Variants of a nanobody against a Hahella DUF503 protein

The target is a DUF503 domain-containing protein from Hahella.

Target sequence: MHGFVVRIEFQLQGCASLKEKRQRTSGVREKLGRQPHLAIIESGQADALQTGEWTIILLAPNRATADKHLSQLEQTLAQNLDARITVFEQEPL

Starting nanobody, numbered sequentially rather than by an antibody scheme: QVQLVESGGGLVQAGGSLRLSCAASNNNLSVYDVGWYRQAPGKQRELVAAISSSGSTDYADSVKGRFTISRGNAKNTVYLQMNSLSVEDTAVYYCAAALGASISDLPDGAGATYWGQGTQVTVSS

In silico complex, binder last:
């Protein structure tokens, strides 16, 4: 069994309210959280308007699949999250 | 943790060429926009060349026709081929990778996800 703990921080350019922050971020967080190999929480900066922090656990049966899940996570963030990813830290389980 | 590592810098005579490499140790760079920046002593860091995750390239006017950014066959490497070098190209060269942002929107690189530590390029006359 293989996996990662991933911590991301992101910047929301021009975000003016917590309502806007939710509109820009919650759909992506919910999409990620529905994946059976992935758990995600908002782990900090919840009341900051222009930044956010998520912690993600990824699980896989082997290293090649874990690497694939990680690459897919990066792709999902790049395509769907309207934010600059300023931190992407990964630690093996 | 993941880090970008630059290599290929050094001392070269004017008119010469160098090829810089930027490698990520643990991530593939194919989903990142990647840029080369440079900073000469006493000057601000500036974007030299960018390659998007889709392969589109952009260059500073000062290097167009002389420098080429490209991705390697491996998913974790980006190159900067520098031809016809002059003393004005002397600087520390850094690579940066951005997730969720276009490198073209980051003229000094603020907001990039990963940075390298830099490699010195010195052009002698």
């Amino acid at each position: 069994m293989h996996g990662f703990v991933v911590r991301i921080e992101f910047q929301l350019q021009g975000c003016a309210s917590l309502k806007e922050k939710r509109q820009r971020t919650s759909g992506v967080r919910e999409k990620l959280g529905r994946q059976p190999h992935l758990a995600i929480i908002e782990s900090g900066q919840a009341d900051a308007l222009q930044t956010g922090e998520w912690t993600i656990i990824l699980l896989a049966p082997n290293r090649a699949t874990a690497d694939k899940h990680l690459s897919q996570l990066e792709q999902t963030l790049a395509q769907n999250l309207d934010a600059r990813i300023t931190v992407f830290e990964q630690e093996p389980l | 943790q993941v880090q970008l590592v630059e290599s290929g810098g050094g001392l070269v005579q004017a008119g010469g060429s160098l090829r810089l490499s930027c490698a990520a140790s643990n991530n593939n760079l194919s989903v990142y926009d990647v840029g080369w920046y440079r900073q000469a002593p006493g000057k601000q860091r500036e974007l030299v060349a960018a390659i998007s995750s889709s392969g589109s390239t952009d260059y500073a006017d000062s290097v167009k026709g002389r420098f080429t950014i490209s991705r390697g066959n491996a998913k974790n490497t980006v190159y900067l081929q520098m031809n016809s070098l002059s003393v004005e190209d002397t600087a520390v060269y850094y690579c940066a990778a951005a997730l969720g942002a276009s490198i073209s929107d980051l003229p000094d690189g603020a907001g990039a996800t990963y940075w390298g530590q830099g490699t010195q390029v010195t052009v002698s006359s």

All structures and outcomes here come from computational prediction, not from an assay.

Trial 1. In the model, do the binder mutations L to W at position 106 and G to S at position 111 tighten or loosen the complex?

Result: They greatly loosen the modelled complex, and the start remains the running best. In the binder's CDR3 loop, L106 rests against target R84, while G111 skims target R84, I85 and T86. The variant cannot be placed reliably, so crowding by the larger side chains is only a possible explanation.

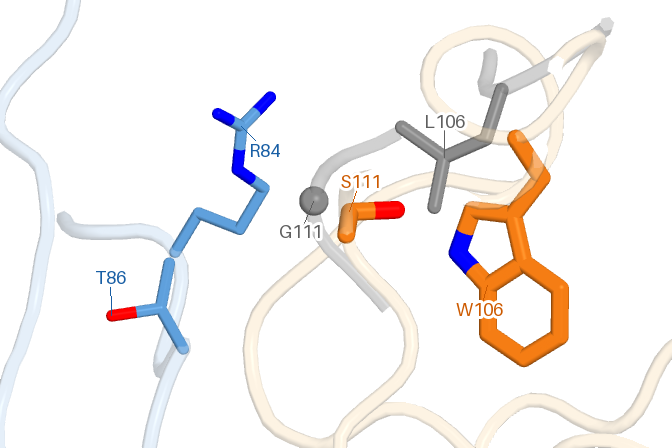
L to W at position 106 and G to S at position 111, with old side chains gray, new ones orange, and target R84 and T86 blue. The close-ups each come from a single predicted structure, whose polar contacts are dashed; the description keeps to bonds found in a majority of the models.

Trial 2. Are A to G at position 101 and A to V at position 112 predicted to strengthen or weaken the complex?

Result: They strengthen the predicted complex, and both are carried forward. In CDR3, A101 leans on target R84, whereas glycine only grazes it and A83. Position 112 stays in light contact with target I85 and T86. Elsewhere, binder S102 gains a backbone hydrogen bond to R84, and binder D105 a salt bridge with it. The loop may settle better around this arginine, though neither mutation can be credited alone.

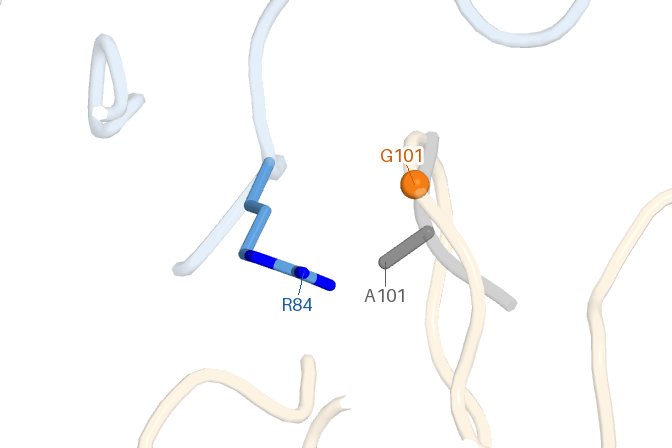
A to G at position 101, beside target R84.

Trial 3. Can N to D at position 27 and L to E at position 106 be expected to benefit binding?

Result: No, they are predicted to be very detrimental. Binder N27, in CDR1, has no stable target contact, while L106 lies against target R84. Glutamate might seem a natural partner for arginine, but no dependable binding arrangement emerges, perhaps because leucine's nonpolar contact is lost.

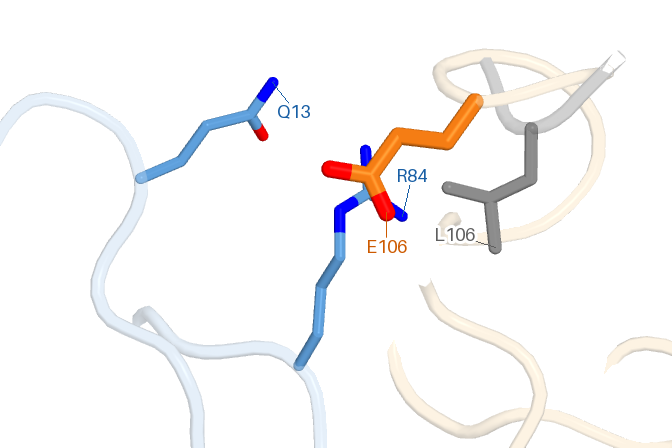
L to E at position 106, overlaid on the earlier pose near target Q13 and R84.

Trial 4. Are N to Q at position 28 and T to Y at position 113 likely to harm binding?

Result: Yes, severe harm is predicted. Binder N28 in CDR1 touches target S71, and T113 in CDR3 sits against target I85 and hydrogen-bonds to its backbone. The variant's placement is uncertain. Tyrosine keeps a hydroxyl but may hold it too far out to reproduce threonine's bond.

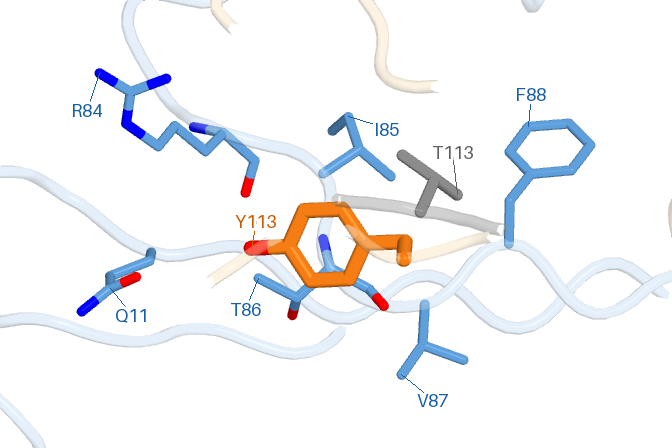
T to Y at position 113, overlaid on the earlier pose near target Q11 and R84 through F88.

Trial 5. Is a variant with N to L at position 27 and G to A at position 101 likely to gain or lose affinity?

Result: It is predicted to lose a great deal. Binder N27 has no regular partner, and G101 only brushes target A83 and R84. The model cannot settle on a complex. Restoring alanine may disturb the loop, but the starting design accommodates it, so the contacts leave the size of the loss unexplained.

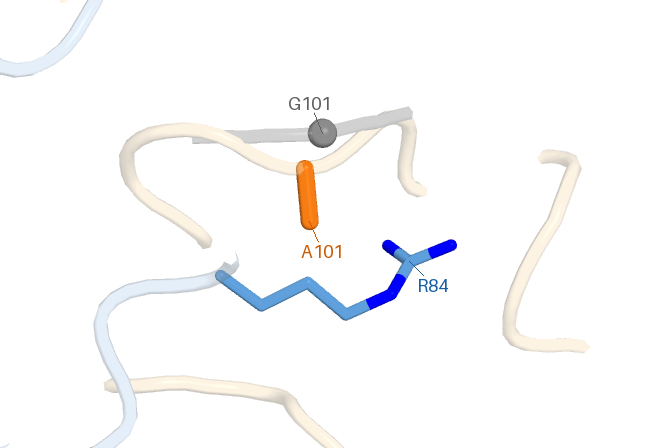
G to A at position 101, overlaid on the earlier pose beside target R84.

Trial 6. In the model, do L to M at position 99 and D to W at position 105 tighten or loosen the complex?

Result: They loosen the modelled complex sharply. Binder L99, in CDR3, nestles between target helix residues E74, L77 and A78 and strand residues I85 and F88, and its backbone hydrogen-bonds to that of I85. Flexible methionine may fit less well, and tryptophan cannot keep D105's salt bridge to target R84. No trustworthy structure shows which matters more.

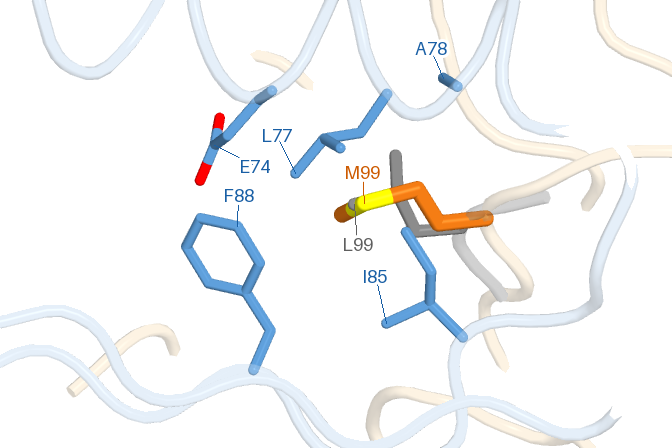
L to M at position 99, among target E74, L77, A78, I85 and F88.

Trial 7. Are L to F at position 99 and G to E at position 111 predicted to strengthen or weaken the complex?

Result: They greatly weaken the predicted complex, leaving its geometry unresolved. A rigid ring may not suit the space that binder L99 fills, and glutamate adds bulk and charge where G111 passes close to the target strand.

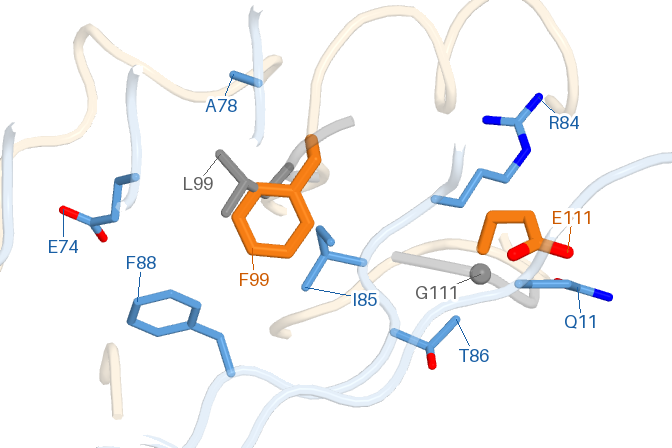
L to F at position 99 and G to E at position 111, overlaid on the earlier pose near target E74, R84, I85 and F88.

Trial 8. Can N to K at position 27 and N to Q at position 28 be expected to benefit binding?

Result: Yes, a benefit is predicted, and both join the running best. Where N27 has no lasting contact, binder K27 forms a salt bridge with target E74 and a hydrogen bond to target Q90. Position 28 loses its contact with target S71, while binder V2 and V31 now meet target Q90 and Q75, respectively. Lysine's reach and positive charge plausibly explain the gain. Tolerance of Q28 here also points toward the tyrosine as the problem in trial 4.

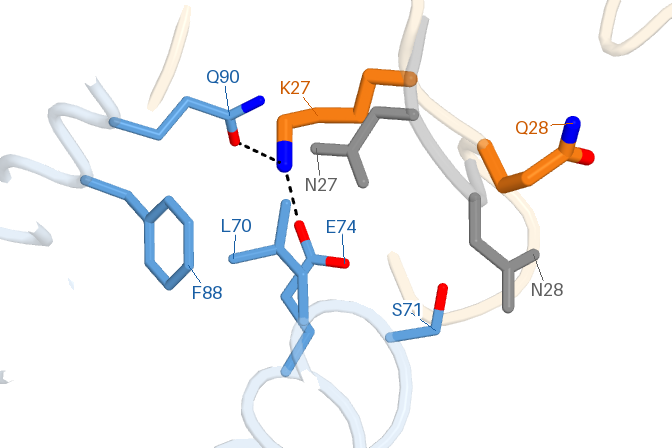
N to K at position 27 and N to Q at position 28, near target S71, E74 and Q90.

Trial 9. Are G to F at position 100 and T to W at position 113 likely to harm binding?

Result: Yes, the predicted harm is large. In the running best, G100 of CDR3 skims target A78, A83 and R84, and T113 bonds to the target's I85 backbone. The variant docks differently, with F100 against a patch including target L32, H37, L38 and Q72, and W113 against target K31 and L32. The large rings probably do not fit the original site, and their new contacts do not compensate.

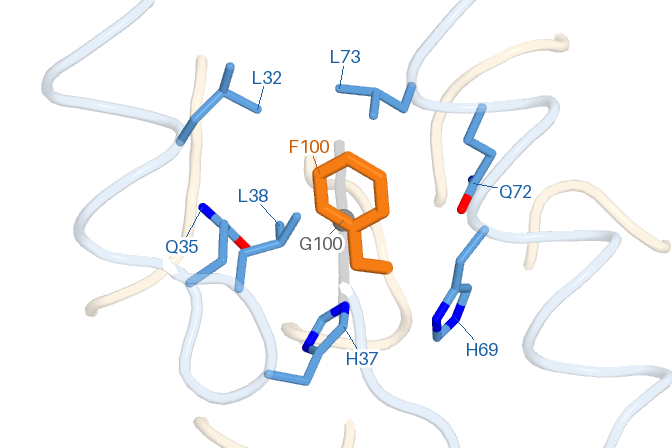
G to F at position 100, with the old binder overlaid on the new pose near target L32, H37, L38 and Q72.

Trial 10. Is a variant with L to W at position 106 and G to H at position 111 likely to gain or lose affinity?

Result: A large loss is predicted. Binder W106 fails to keep leucine's contact with target R84, while H111 presses against that arginine, which glycine only brushes. Histidine at 111 appears to be a poor substitute for leucine at 106 as a partner for R84.

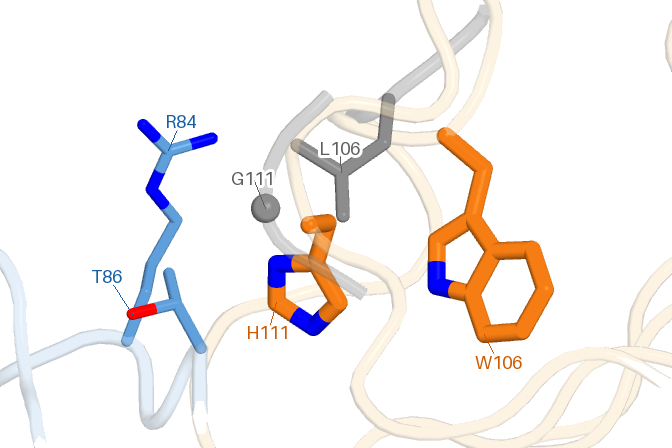
L to W at position 106 and G to H at position 111, near target R84 and T86.

Trial 11. In the model, do A to S at position 110 and G to N at position 111 tighten or loosen the complex?

Result: They greatly loosen the modelled complex, and the binder finds no clear seat. Its A110, in CDR3, makes no consistent contact, while G111 runs lightly along target R84 to T86. The loop may need glycine's small size or backbone freedom, although position 111 is not changed alone.

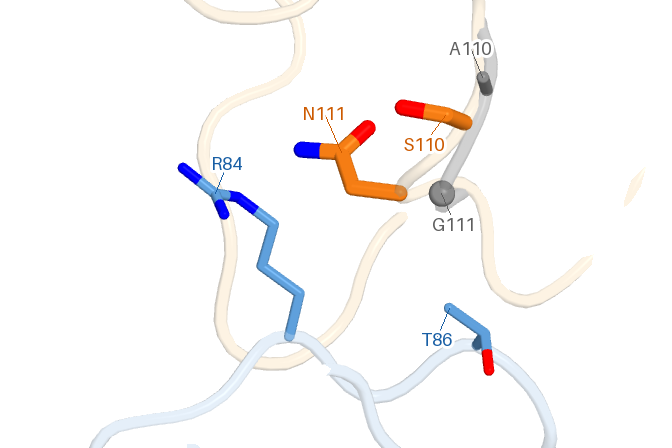
A to S at position 110 and G to N at position 111, near target R84 and T86.

Trial 12. Are L to W at position 99 and L to Y at position 106 predicted to strengthen or weaken the complex?

Result: They severely weaken the predicted complex. One binder leucine fits between the target's helix and strand, and the other lies on target R84. With aromatics in their place, no reliable arrangement appears, suggesting that shape matters as well as hydrophobicity.

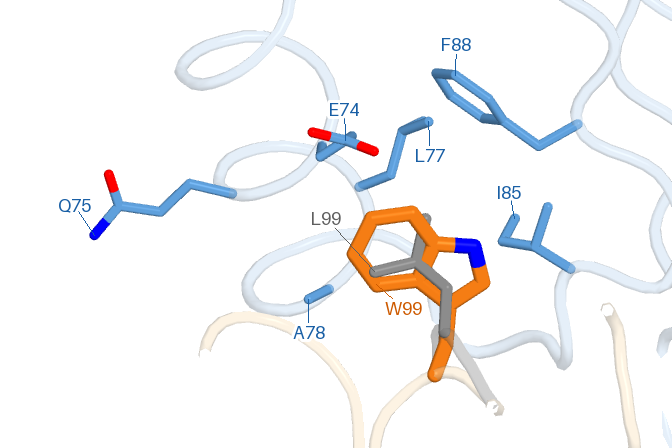
L to W at position 99, overlaid on the earlier pose among target E74, L77, A78, I85 and F88.

Trial 13. Can Y to L at position 32 and Y to L at position 114 be expected to benefit binding?

Result: No, they are predicted to be highly detrimental. Binder Y32, in CDR1, lies against target E74 and hydrogen-bonds to it, while Y114, in CDR3, bonds to the backbone of target F88. Leucine side chains cannot form hydrogen bonds, which may explain why the variant has no convincing placement.

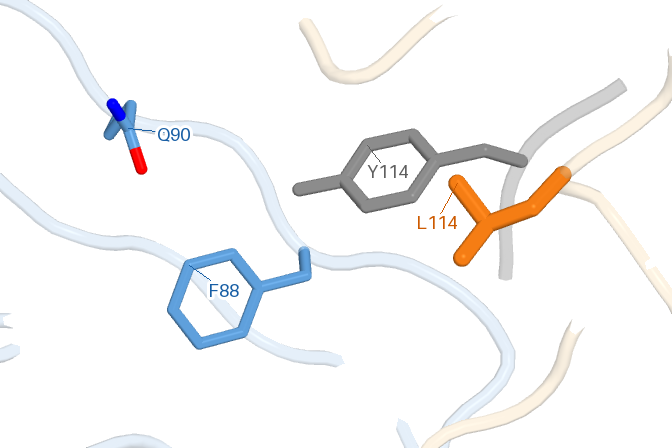
Y to L at position 114, near target F88 and Q90.

Trial 14. Are Q to N at position 28 and A to L at position 98 likely to harm binding?

Result: No, they are predicted to help, and both enter the running best. Neither residue at binder position 28 holds a target contact here. In CDR3, L98 reaches target R84, whereas alanine has no stable partner. Extra nonpolar contact with the arginine's long side chain is the likelier source of the gain.

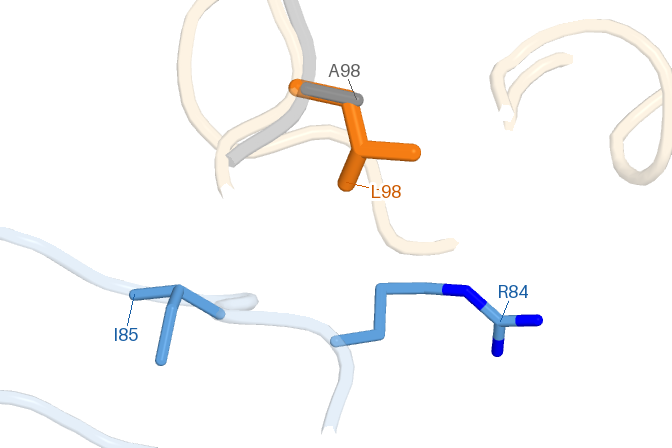
A to L at position 98, near target R84 and I85.

Trial 15. Is a variant with G to F at position 101 and G to Y at position 111 likely to gain or lose affinity?

Result: It is predicted to lose heavily. Binder G101 just reaches target A83, and G111 grazes target I85 and T86. With rings at both positions, the complex is poorly defined. Light contact need not mean spare room, and these glycines may help shape the loop.

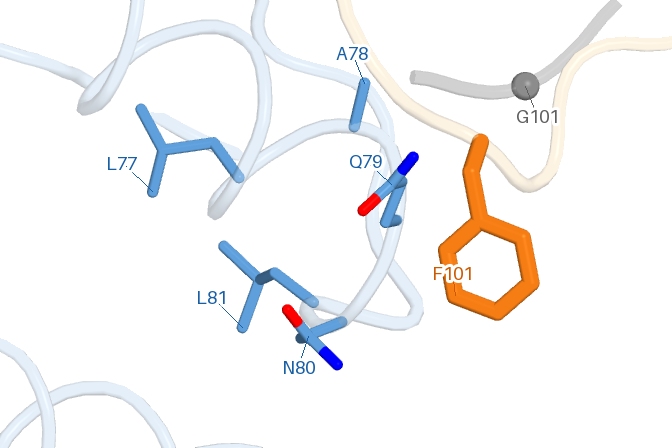
G to F at position 101, overlaid on the earlier pose near target L77 through L81.

Trial 16. In the model, do K to S at position 27 and L to Q at position 98 tighten or loosen the complex?

Result: They loosen the modelled complex, plainly but not drastically. Binder S27 loses lysine's salt bridge to target E74 and hydrogen bond to target Q90. Binder Q98 still touches target R84 and adds a hydrogen bond to the target's I85 backbone, apparently too little to offset what is lost.

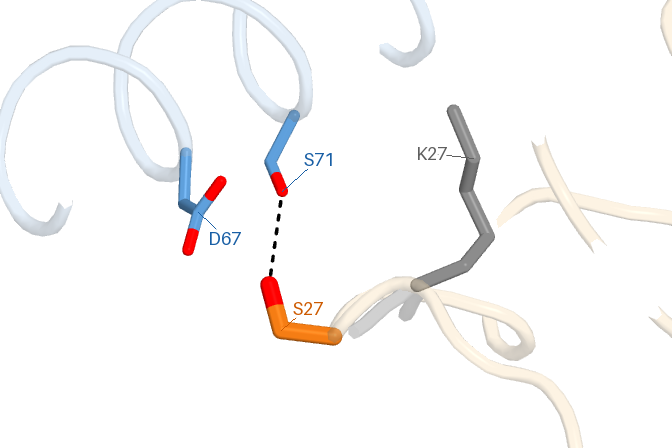
K to S at position 27, with the old binder overlaid on the new pose near target D67 and S71.

Trial 17. Are G to D at position 100 and Y to I at position 114 predicted to strengthen or weaken the complex?

Result: They weaken the predicted complex greatly, and its arrangement becomes uncertain. Binder G100 skims target A83, R84 and I85, where aspartate may lack room despite the nearby positive charge. Binder Y114 rests on target F88 and bonds to its backbone, a combination isoleucine is unlikely to reproduce.

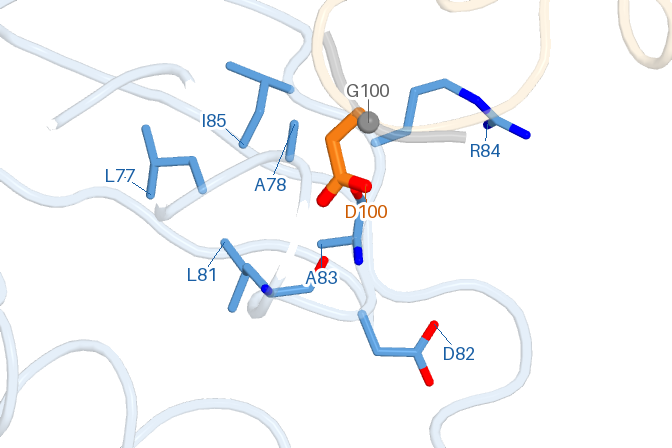
G to D at position 100, overlaid on the earlier pose near target A78, A83, R84 and I85.

Trial 18. Can Y to E at position 32 and L to F at position 106 be expected to benefit binding?

Result: No, they are predicted to be very detrimental. Glutamate could repel target E74, the hydrogen-bond partner of binder Y32, and phenylalanine may fit target R84 less well than leucine does. Without a reliable structure for the variant, both remain inferences.

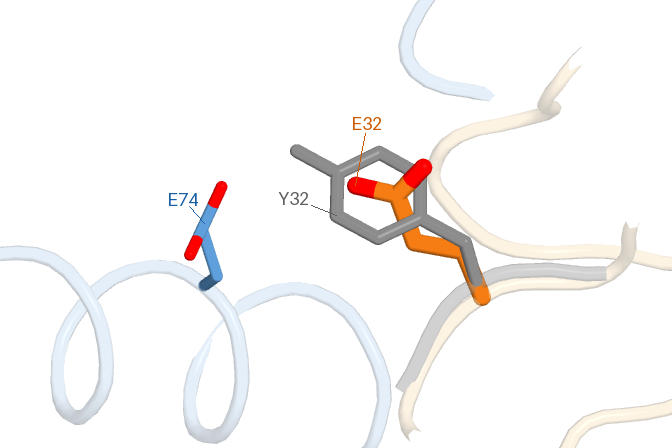
Y to E at position 32, overlaid on the earlier pose beside target E74.

Trial 19. Are K to H at position 27 and Y to N at position 32 likely to harm binding?

Result: Yes, severe harm is predicted, with no settled binding mode. Binder K27 and Y32 both hold target E74. Histidine is shorter than lysine and mostly uncharged, and asparagine lacks tyrosine's reach, so both links are probably compromised.

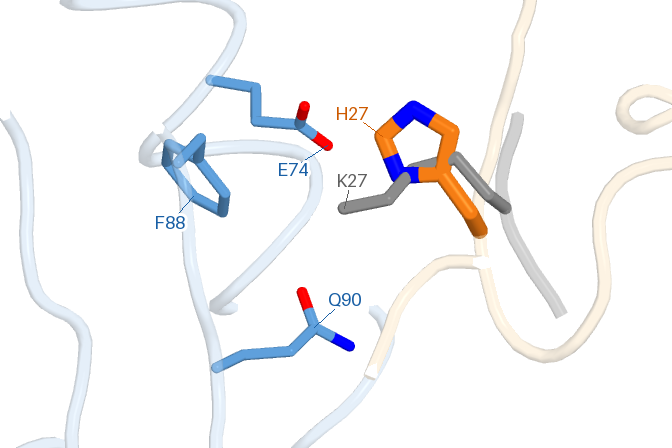
K to H at position 27, near target E74, F88 and Q90.

The best design overall comes from trial 14. It ranks far above the start and has a confidently predicted interface. It carries N to K at position 27, A to L at position 98, A to G at position 101 and A to V at position 112.

Final sequence: QVQLVESGGGLVQAGGSLRLSCAASNKNLSVYDVGWYRQAPGKQRELVAAISSSGSTDYADSVKGRFTISRGNAKNTVYLQMNSLSVEDTAVYYCAALLGGSISDLPDGAGVTYWGQGTQVTVSS

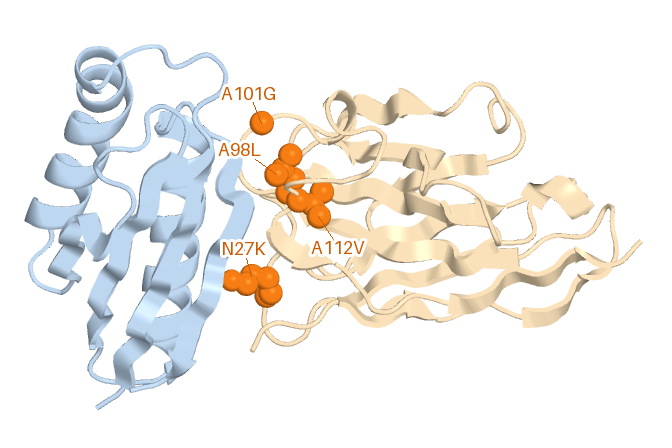
The whole final complex, with the target pale blue, the binder pale orange and side chains that differ from the start as orange spheres.

The predictions favor a binder that follows the target strand from R84 to E91 while holding E74 on the neighboring helix. In CDR3, that means leucine at 99 between helix and strand, leucines at 98 and 106 against target R84, and threonine at 113 and tyrosine at 114 hydrogen-bonding to the strand's backbone. In CDR1, it means a long, positive lysine at 27 and a hydrogen-bonding tyrosine at 32 for target E74. Binder framework residues Q1 and V2 add contacts around target Q90 and E91.

The predictions also favor keeping glycine at binder positions 100, 101 and 111. They disfavor aromatic rings at 99, 106 and 113, acidic residues at 27, 32 and 106, and aliphatic replacements for the two tyrosines. Because the mutations come in pairs, each preference for a single position remains an inference.